A nanobody against the Rieske domain of protochlorophyllide-dependent translocon component 52

The target is the Rieske domain of protochlorophyllide-dependent translocon component 52, a chloroplast protein from Arabidopsis thaliana. The site is made mostly of loops and short stretches of strand, with a mixture of basic, amide and hydrophobic side chains. The binder is a 121-residue nanobody (VHH).

Target sequence: WYPVMPICDLDKKVPHGKKVMGIDLVVWWDRNEKQWKVMDDTCPHRLAPLSDGRIDQWGRLQCVYHGWCFNGSGDCKLIPQAPPDGPPVHTFKQACVAVYPSTVQHEIIWF

Starting nanobody: DVQLQESGGGSVQAGGSLTLSCTASGLINHYVIMGWYRQAPGKERELIATITYKGDKEYKDSVQGRFIITRDNTGDNTKSTVTLQMNRLKPEDTAVYYCNTENIRNFKETWGQGTRVTVSS

The predicted pose of the binder on its target:
């Protein structure tokens, strides 16, 4: 296990970015599963950091650029909210984000 | 600023149907998600349905298959009307229903005043 962040530094309402062992990670609270999640910070569809995104009204992590949403299992769905004149969306099949095993001990998130 | 007008509530027997309507006026562009929340007596307000500008719909499991959300936008982005068709109503659906907008770019929310729905056994 490698330490990521102390819980006291985290806000359940927003995603948080951290680089650990050369990996860009996003840490966020999945209120549906009531767990802290550690995932790849790179949106697979356009390489934007997921930590720059938001947690939507349904409790999913949403990419800022094209509106891709990811649940705590890394399943993804495109919610087409991008402006019509934005950069082109990649045509790859739905690619999900890797979810790392994580745990909380001593009020620190580990992965 | 966004302004909301809600209508369509009332009382109905179990198994019946009601249609709620909410008209949003102001700047209603592609970044504005519309939705419905409800609050039963003694319970926390819960999200039950959302719909994007482009018509992508999502529902809470407890209403999936019974409720249908639809949205009609004006082409000049000044008005949107969202409708919630509620079918096969149960006493557990008794609540105050609130229309909501959220702009995903600036995080502004607007709430309706609430529409009471009562479902009798």
């Amino acid at each position: 296990w490698y330490p990521v962040m102390p819980i006291c530094d985290l806000d359940k309402k927003v995603p948080h970015g951290k680089k650990v062992m050369g990996i860009d990670l996003v840490v966020w609270w999945d209120r549906n599963e009531k767990q802290w999640k550690v995932m790849d910070d790179t949106c697979p569809h356009r390489l934007a950091p997921l930590s720059d995104g938001r947690i939507d009204q349904w409790g999913r992590l949403q990419c800022v650029y094209h509106g891709w949403c990811f649940n705590g299992s890394g399943d993804c769905k495109l919610i087409p909210q991008a402006p019509p004149d934005g950069p082109p969306v990649h045509t790859f099949k739905q690619a999900c984000v890797a979810v790392y095993p994580s745990t909380v001990q001593h009020e620190i998130i580990w992965f | 600023d966004v302004q909301l007008q809600e209508s369509g509530g009332g009382s109905v027997q179990a198994g019946g149907s009601l249609t709620l309507s909410c008209t949003a006026s102001g700047l209603i562009n592609h970044y504005v998600i519309m939705g419905w929340y409800r609050q039963a007596p003694g319970k926390e307000r819960e999200l039950i349905a959302t719909i994007t500008y482009k018509g992508d719909k999502e529902y809470k499991d407890s209403v999936q298959g019974r409720f249908i959300i639809t949205r009609d936008n004006t082409g000049d982005n000044t008005k949107s009307t969202v409708t919630l068709q509620m079918n096969r109503l149960k006493p557990e659906d008794t609540a105050v229903y609130y229309c909501n907008t959220e702009n995903i770019r600036n995080f502004k929310e607007t709430w309706g005043q609430g529409t009471r729905v009562t479902v009798s056994s």

Numbering is sequential along each chain and follows no antibody scheme. Every structure and every effect on binding described here comes from computation, not from experiment. Each trial makes a substitution in the parent, the leading design at that point, and is judged against it.

Trial 1. The substitution p.Asn100Leu replaces a CDR3 asparagine that hydrogen bonds to target Gln57. Predicted affinity is much lower, and the starting design remains the parent. The variant cannot be placed on the target with confidence, so its contacts are unknown. Leucine is close to asparagine in size but has no side-chain donor or acceptor, which makes the missing hydrogen bond a likely cause.

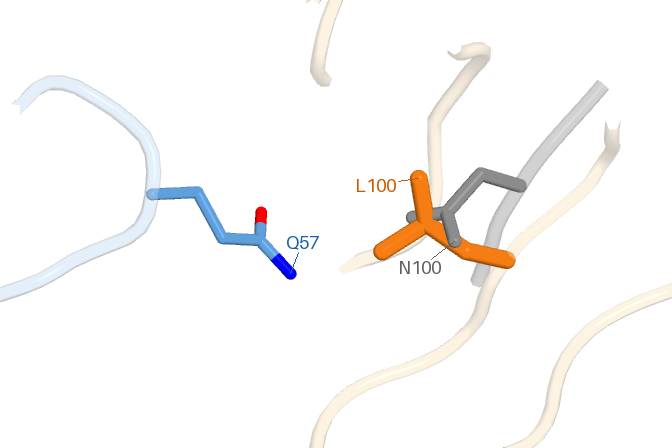
Close-up of p.Asn100Leu and target Gln57, with the old side chain in gray, the new one in orange and target residues in blue. Here and below, any dashes link polar atoms that lie close in one sampled model; the text goes by what most predictions agree on, which may be fewer bonds.

Trial 2. Also in CDR3, p.Glu102Asp shortens a side chain that forms a salt bridge with target Arg54 and lies against Gln57. This is expected to enhance affinity, and the variant becomes the parent. Aspartate keeps both interactions, but the pose shifts. Binder Thr52, Lys54 and Ile104 gain contact with target Leu78, Ala82 and Pro80, respectively, while binder His30, Tyr31 and Asp56 lose contact with Pro84, Pro83 and Pro80. Holding the same charge one methylene closer to the backbone may let the nanobody settle more favorably.

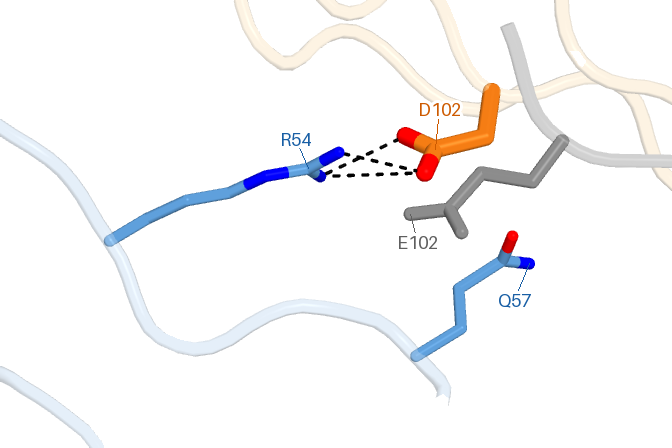
The p.Glu102Asp substitution beside target Arg54 and Gln57.

Trial 3. In CDR1, p.Tyr31Phe removes the hydroxyl from a ring that now rests against target Gln81. Predicted affinity is essentially unchanged, and the parent is kept. Phenylalanine only grazes Gln81, suggesting that neither the hydroxyl nor close contact here contributes much.

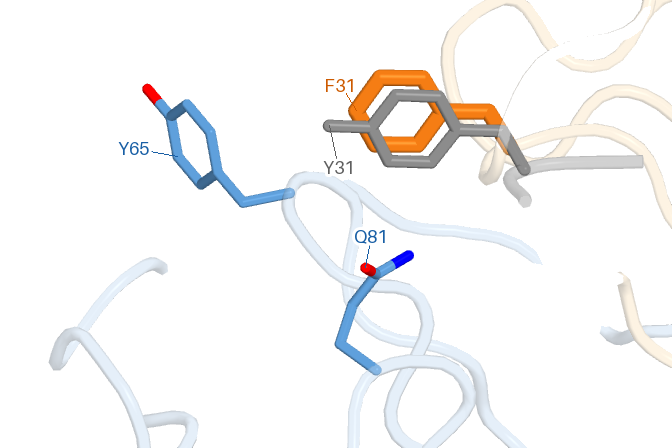
The p.Tyr31Phe substitution with target Tyr65 and Gln81.

Trial 4. Thr50 in CDR2 both hydrogen bonds to target Trp58 and lies against it, and p.Thr50Ile exchanges its hydroxyl for an ethyl group. The change is expected to reduce affinity sharply and is dropped. No reliable binding geometry emerges. Isoleucine keeps the branched shape but is larger and wholly nonpolar, so the lost hydrogen bond, crowding of the tryptophan, or both could be responsible.

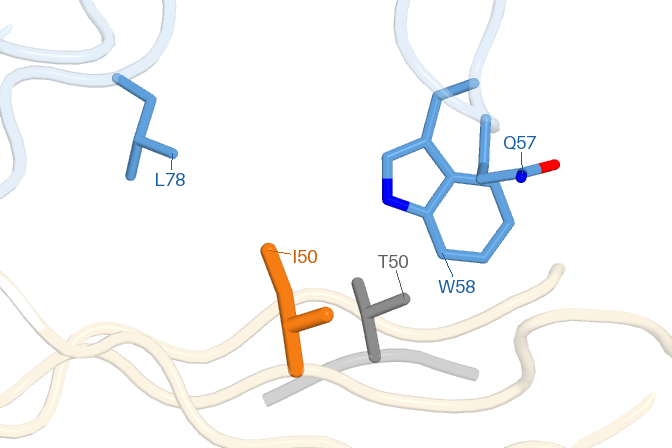
Close-up of p.Thr50Ile with target Gln57, Trp58 and Leu78.

Trial 5. The substitution p.Asp56Gly removes a CDR2 side chain that makes only glancing contact with target Leu78. Predicted affinity is higher, and Gly56 is carried forward alongside Asp102. The glycine just brushes target Pro84. Elsewhere, binder Glu109 gains a hydrogen bond to target Gln57, while binder Thr52 and Lys54 loosen their contacts with Leu78 and Ala82. The benefit is probably indirect: glycine may relax the loop, or it may help to remove an unpaired charge from beside a hydrophobic patch.

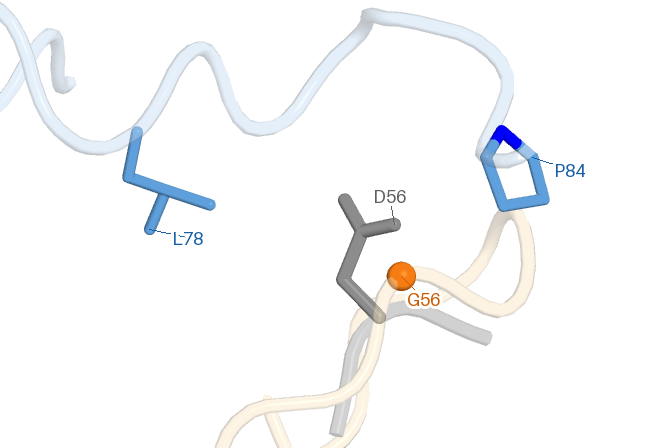
The p.Asp56Gly substitution with target Leu78 and Pro84.

Trial 6. With p.Thr52Ser, CDR2 loses a methyl group from a residue at the fringe of target Leu78 and Pro80. Here predicted affinity is lower, so threonine stays. Serine retains only a faint contact with Pro80. Such marginal contacts hardly explain the loss, although the branched threonine may help hold the loop in shape.

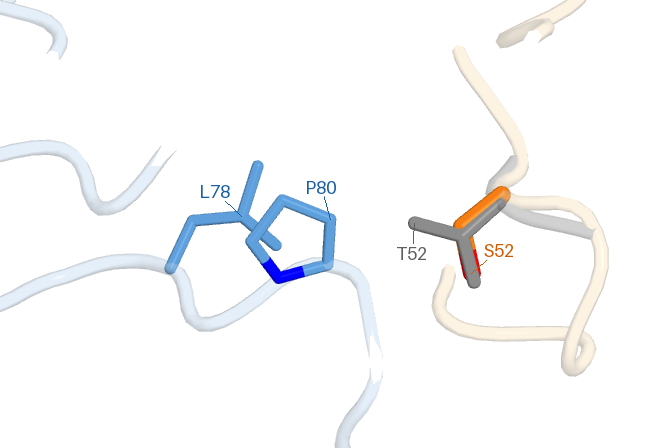
Close-up of p.Thr52Ser near target Leu78 and Pro80.

Trial 7. Next, p.Gly55Thr adds a side chain at a CDR2 position that lightly touches target Pro84. No appreciable change in affinity is predicted, and the parent stands. Threonine makes the same marginal contact, and neighboring binder Lys54 comes to rest against target Gln81. The position seems to have room for a small side chain but little to offer it.

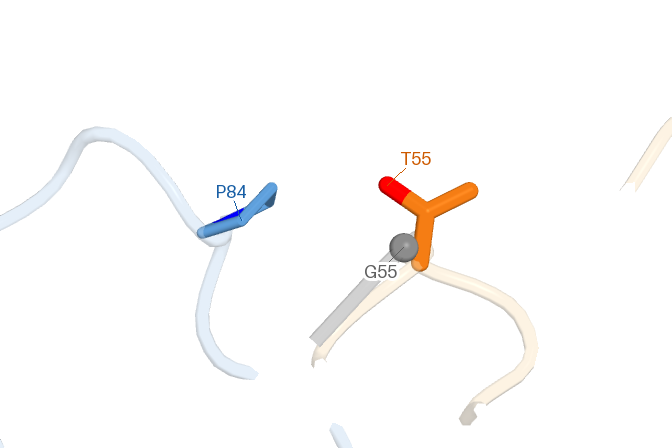
The p.Gly55Thr substitution near target Pro84.

Trial 8. The substitution p.Asn100Tyr puts an aromatic ring in place of the amide that hydrogen bonds to target Gln57. It is expected to reduce affinity and is not retained. Tyrosine lies against Gln57 without hydrogen bonding to it, while binder Asp102 loses contact with Gln57 and binder Ile104 with target Gln62. The hydroxyl probably sits too far out to replace the amide, and the ring may displace nearby parts of CDR3.

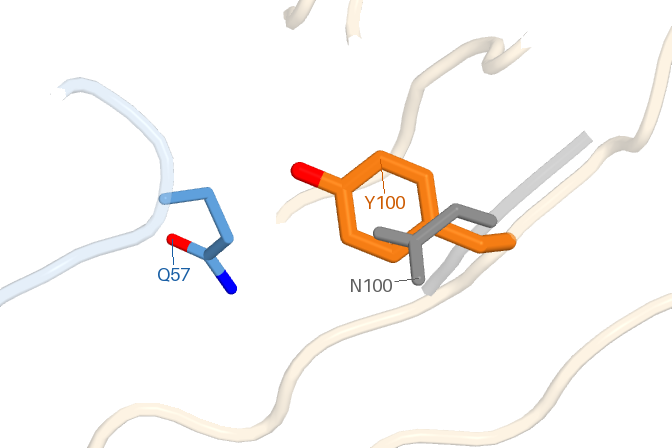
Close-up of p.Asn100Tyr and target Gln57.

Trial 9. Now p.Asn100Leu is made in the parent carrying Asp102 and Gly56, where the asparagine still hydrogen bonds to target Gln57. Predicted affinity is lower, though by less than in trial 1, and Asn100 stays. This time the complex can be modelled: leucine rests against Gln57, and binder Asp102 picks up a hydrogen bond to that glutamine. The new bond may soften the loss, but both leucine and tyrosine suggest that simple contact is a poor replacement for the asparagine's hydrogen bond.

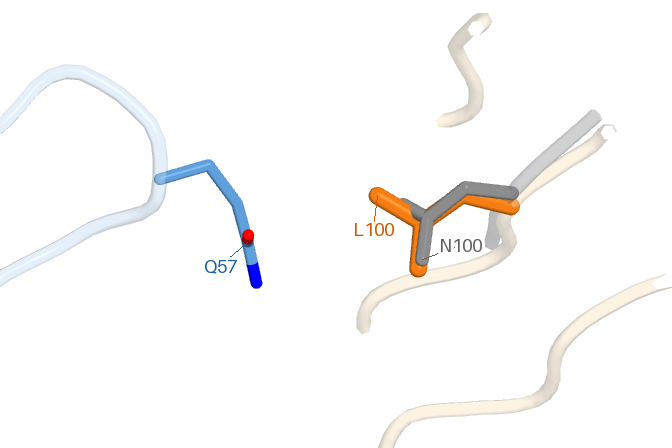
The p.Asn100Leu substitution beside target Gln57.

Trial 10. At the end of CDR2, p.Tyr59His puts a smaller, more polar ring at a position that skims target Trp58. Predicted affinity is about the same, and the parent is unchanged. Histidine also skims Trp58, and binder Lys54 gains contact with target Gln81. Neither ring engages the tryptophan closely, which probably explains the tolerance.

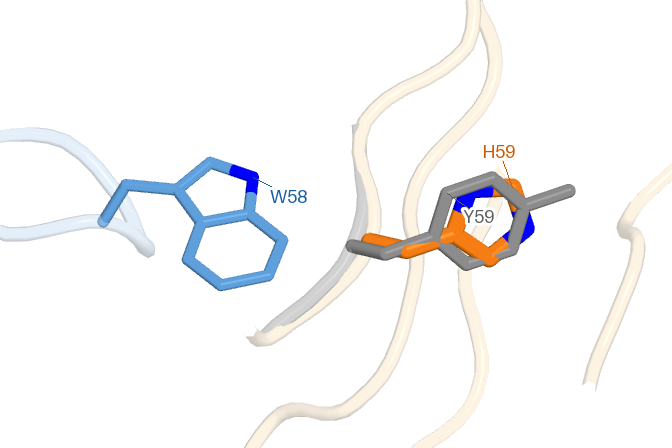
Close-up of p.Tyr59His with target Trp58.

Trial 11. Glu58 in CDR2 lies along target Trp58 and forms a salt bridge with target Arg60, and p.Glu58Tyr replaces it with a neutral aromatic residue. A large fall in affinity is predicted, so the variant is set aside. Its position on the target is too uncertain for contacts to be read. Tyrosine cannot supply the negative charge, and its rigid ring may fit poorly where a flexible chain lay.

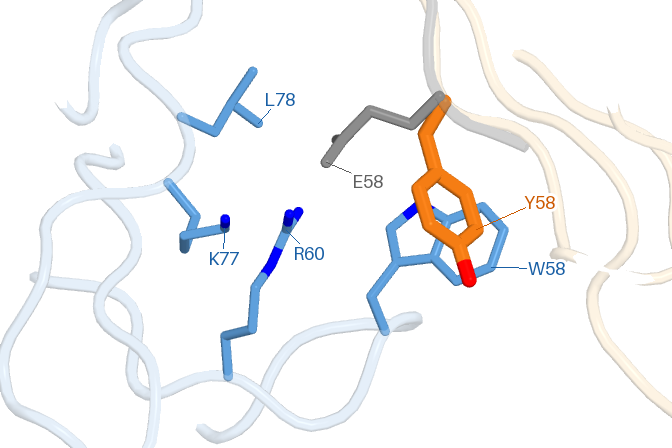
The p.Glu58Tyr variant laid onto the parent's pose, with target Trp58, Arg60, Lys77 and Leu78.

Trial 12. The substitution p.Glu58Gly removes the same side chain altogether, taking away the group that meets target Trp58 and Arg60. This is expected to reduce affinity greatly, and glutamate is kept. Glycine has no salt bridge and only a trace of contact with Trp58. Since there is no added bulk to blame, the glutamate's own interactions appear to matter, though extra backbone flexibility could also contribute.

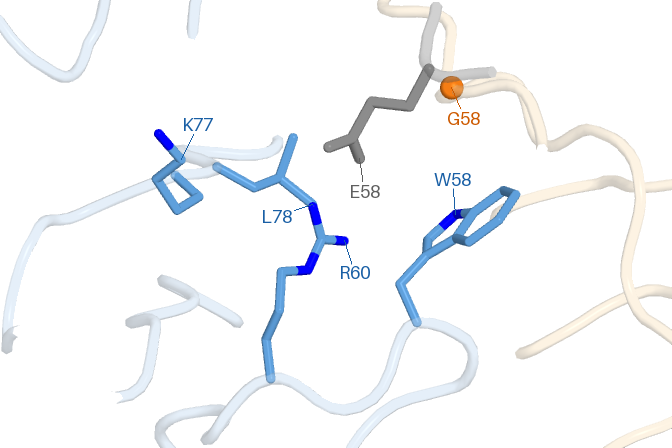
Close-up of p.Glu58Gly with target Trp58, Arg60, Lys77 and Leu78.

Trial 13. With p.Glu58Thr, a short, branched, polar residue replaces the glutamate that contacts target Trp58 and pairs with Arg60. Predicted affinity is far lower, and the parent stands. Threonine does lie against Trp58, and binder Thr52 regains contact with target Leu78, but the salt bridge is gone. Touching the tryptophan is apparently not enough without the glutamate's charge and reach.

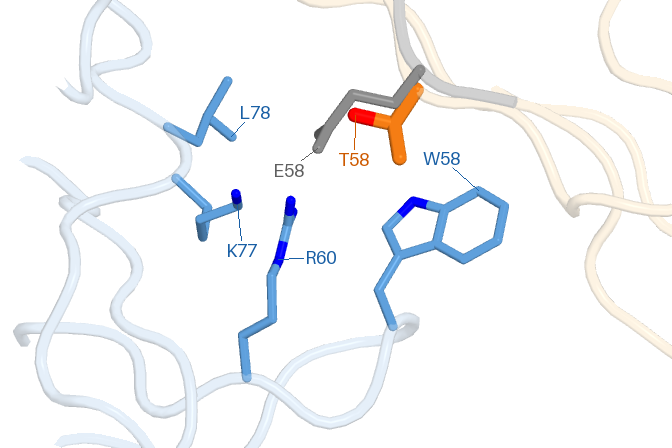
The p.Glu58Thr substitution among target Trp58, Arg60, Lys77 and Leu78.

Trial 14. In CDR2, p.Lys54Arg changes a lysine that hovers at the edge of target Pro80, Gln81, Ala82 and Pro84. The predicted effect on affinity is negligible, and lysine is retained. The binder's new arginine hydrogen bonds to the backbone of target Gln81 and lies against Gln81 and Pro83. These added contacts bring no evident gain, perhaps because ordering and desolvating a long, charged side chain costs as much as they return.

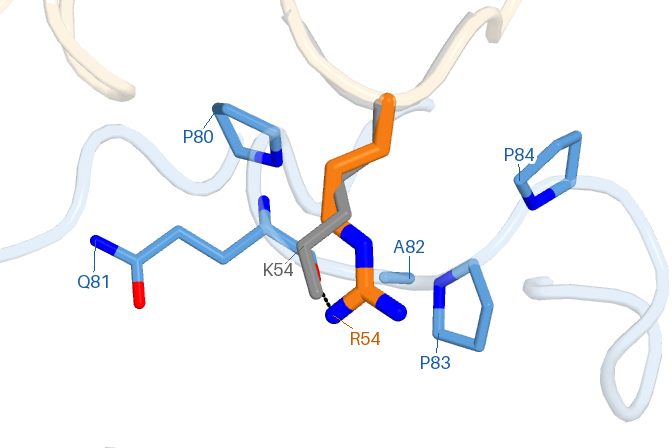
Close-up of p.Lys54Arg beside the target segment from Pro80 to Pro84.

Trial 15. The substitution p.Glu58Met puts an uncharged chain of similar length in place of the glutamate that meets target Trp58 and Arg60. Predicted affinity is lower, though less severely than with tyrosine, glycine or threonine, and Glu58 stays. Methionine keeps the contact with Trp58 but cannot form the salt bridge. Together, these variants suggest that a long, flexible chain provides part of what this position needs and the carboxylate provides the rest.

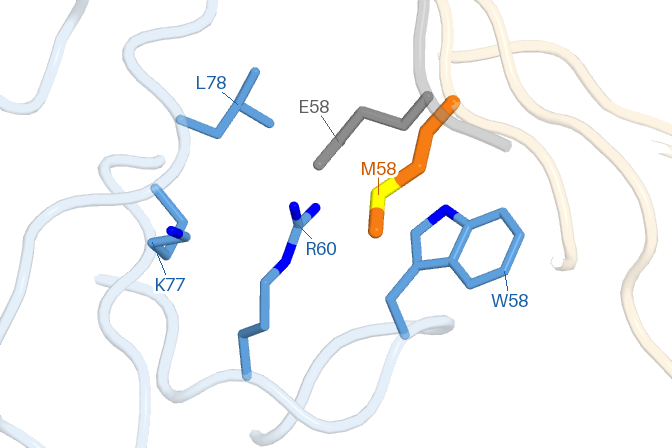
The p.Glu58Met substitution with target Trp58, Arg60, Lys77 and Leu78.

Trial 16. In CDR3, p.Phe107Trp enlarges a ring that rests on target Gly53, Arg54 and Val64. It is expected to enhance affinity and is carried forward. Tryptophan touches the same residues, so no new partner explains the gain. The broader indole probably covers this patch more fully, with the glycine leaving room for a flat ring and the arginine and valine offering surfaces to lie against.

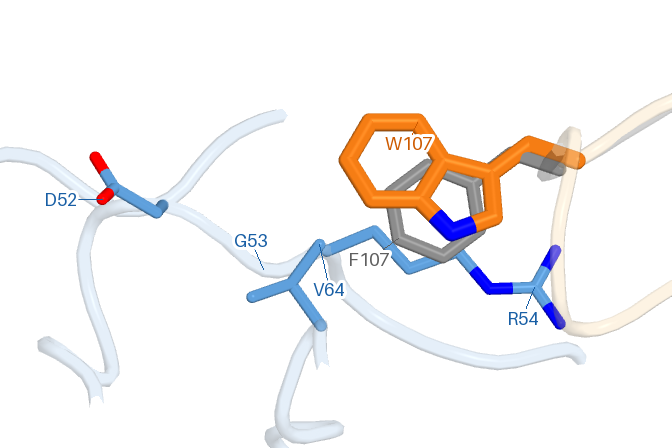
Close-up of p.Phe107Trp with target Asp52, Gly53, Arg54 and Val64.

The best design overall is p.Asp56Gly/p.Glu102Asp/p.Phe107Trp. Its predicted affinity is much higher than that of the starting nanobody, and the modelled interface is of moderate confidence.

Final nanobody: DVQLQESGGGSVQAGGSLTLSCTASGLINHYVIMGWYRQAPGKERELIATITYKGGKEYKDSVQGRFIITRDNTGDNTKSTVTLQMNRLKPEDTAVYYCNTDNIRNWKETWGQGTRVTVSS

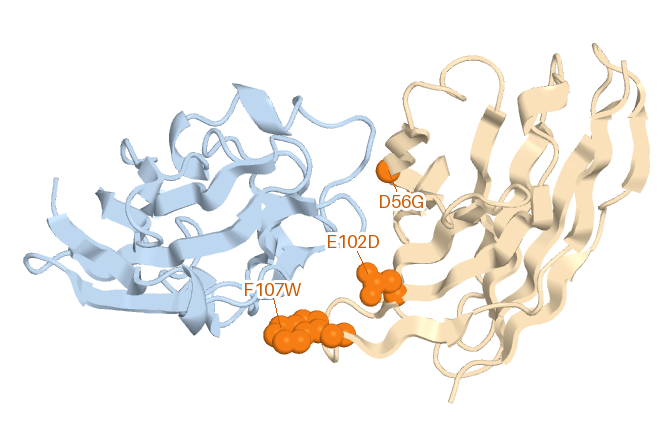
The whole final complex, with the target in pale blue, the nanobody in pale orange and the side chains that differ from the start as orange spheres.

The predictions favor a binder that meets target Gln57 and Trp58 with well-placed polar groups and pairs the flanking arginines with acids. On the binder, that means an amide at position 100 for Gln57, a small hydroxyl-bearing threonine at 50 for Trp58, a long glutamate at 58 for Trp58 and Arg60, and the shorter aspartate at 102 for Arg54. A broad aromatic ring at 107 suits the target's Gly53, Arg54 and Val64 patch. In binder CDR2, glycine is preferred to aspartate at 56, and threonine to serine at 52.

Other binder residues support the final model but were never varied. Framework Tyr37, Leu47 and Lys60 gather around target Gln57 and Trp58, Ile104 rests on target Gln62 and Pro80, Arg105 hydrogen bonds to the backbone of target Tyr65, and His30 makes a backbone hydrogen bond with target Gln81.

Binder positions 31, 54, 55 and 59 tolerate the substitutions tried but gain nothing from them, even when contacts are added. The changes to avoid, on these predictions, are trading the hydrogen bonds at binder positions 50 and 100 for hydrophobic bulk and, above all, removing the negative charge at binder position 58.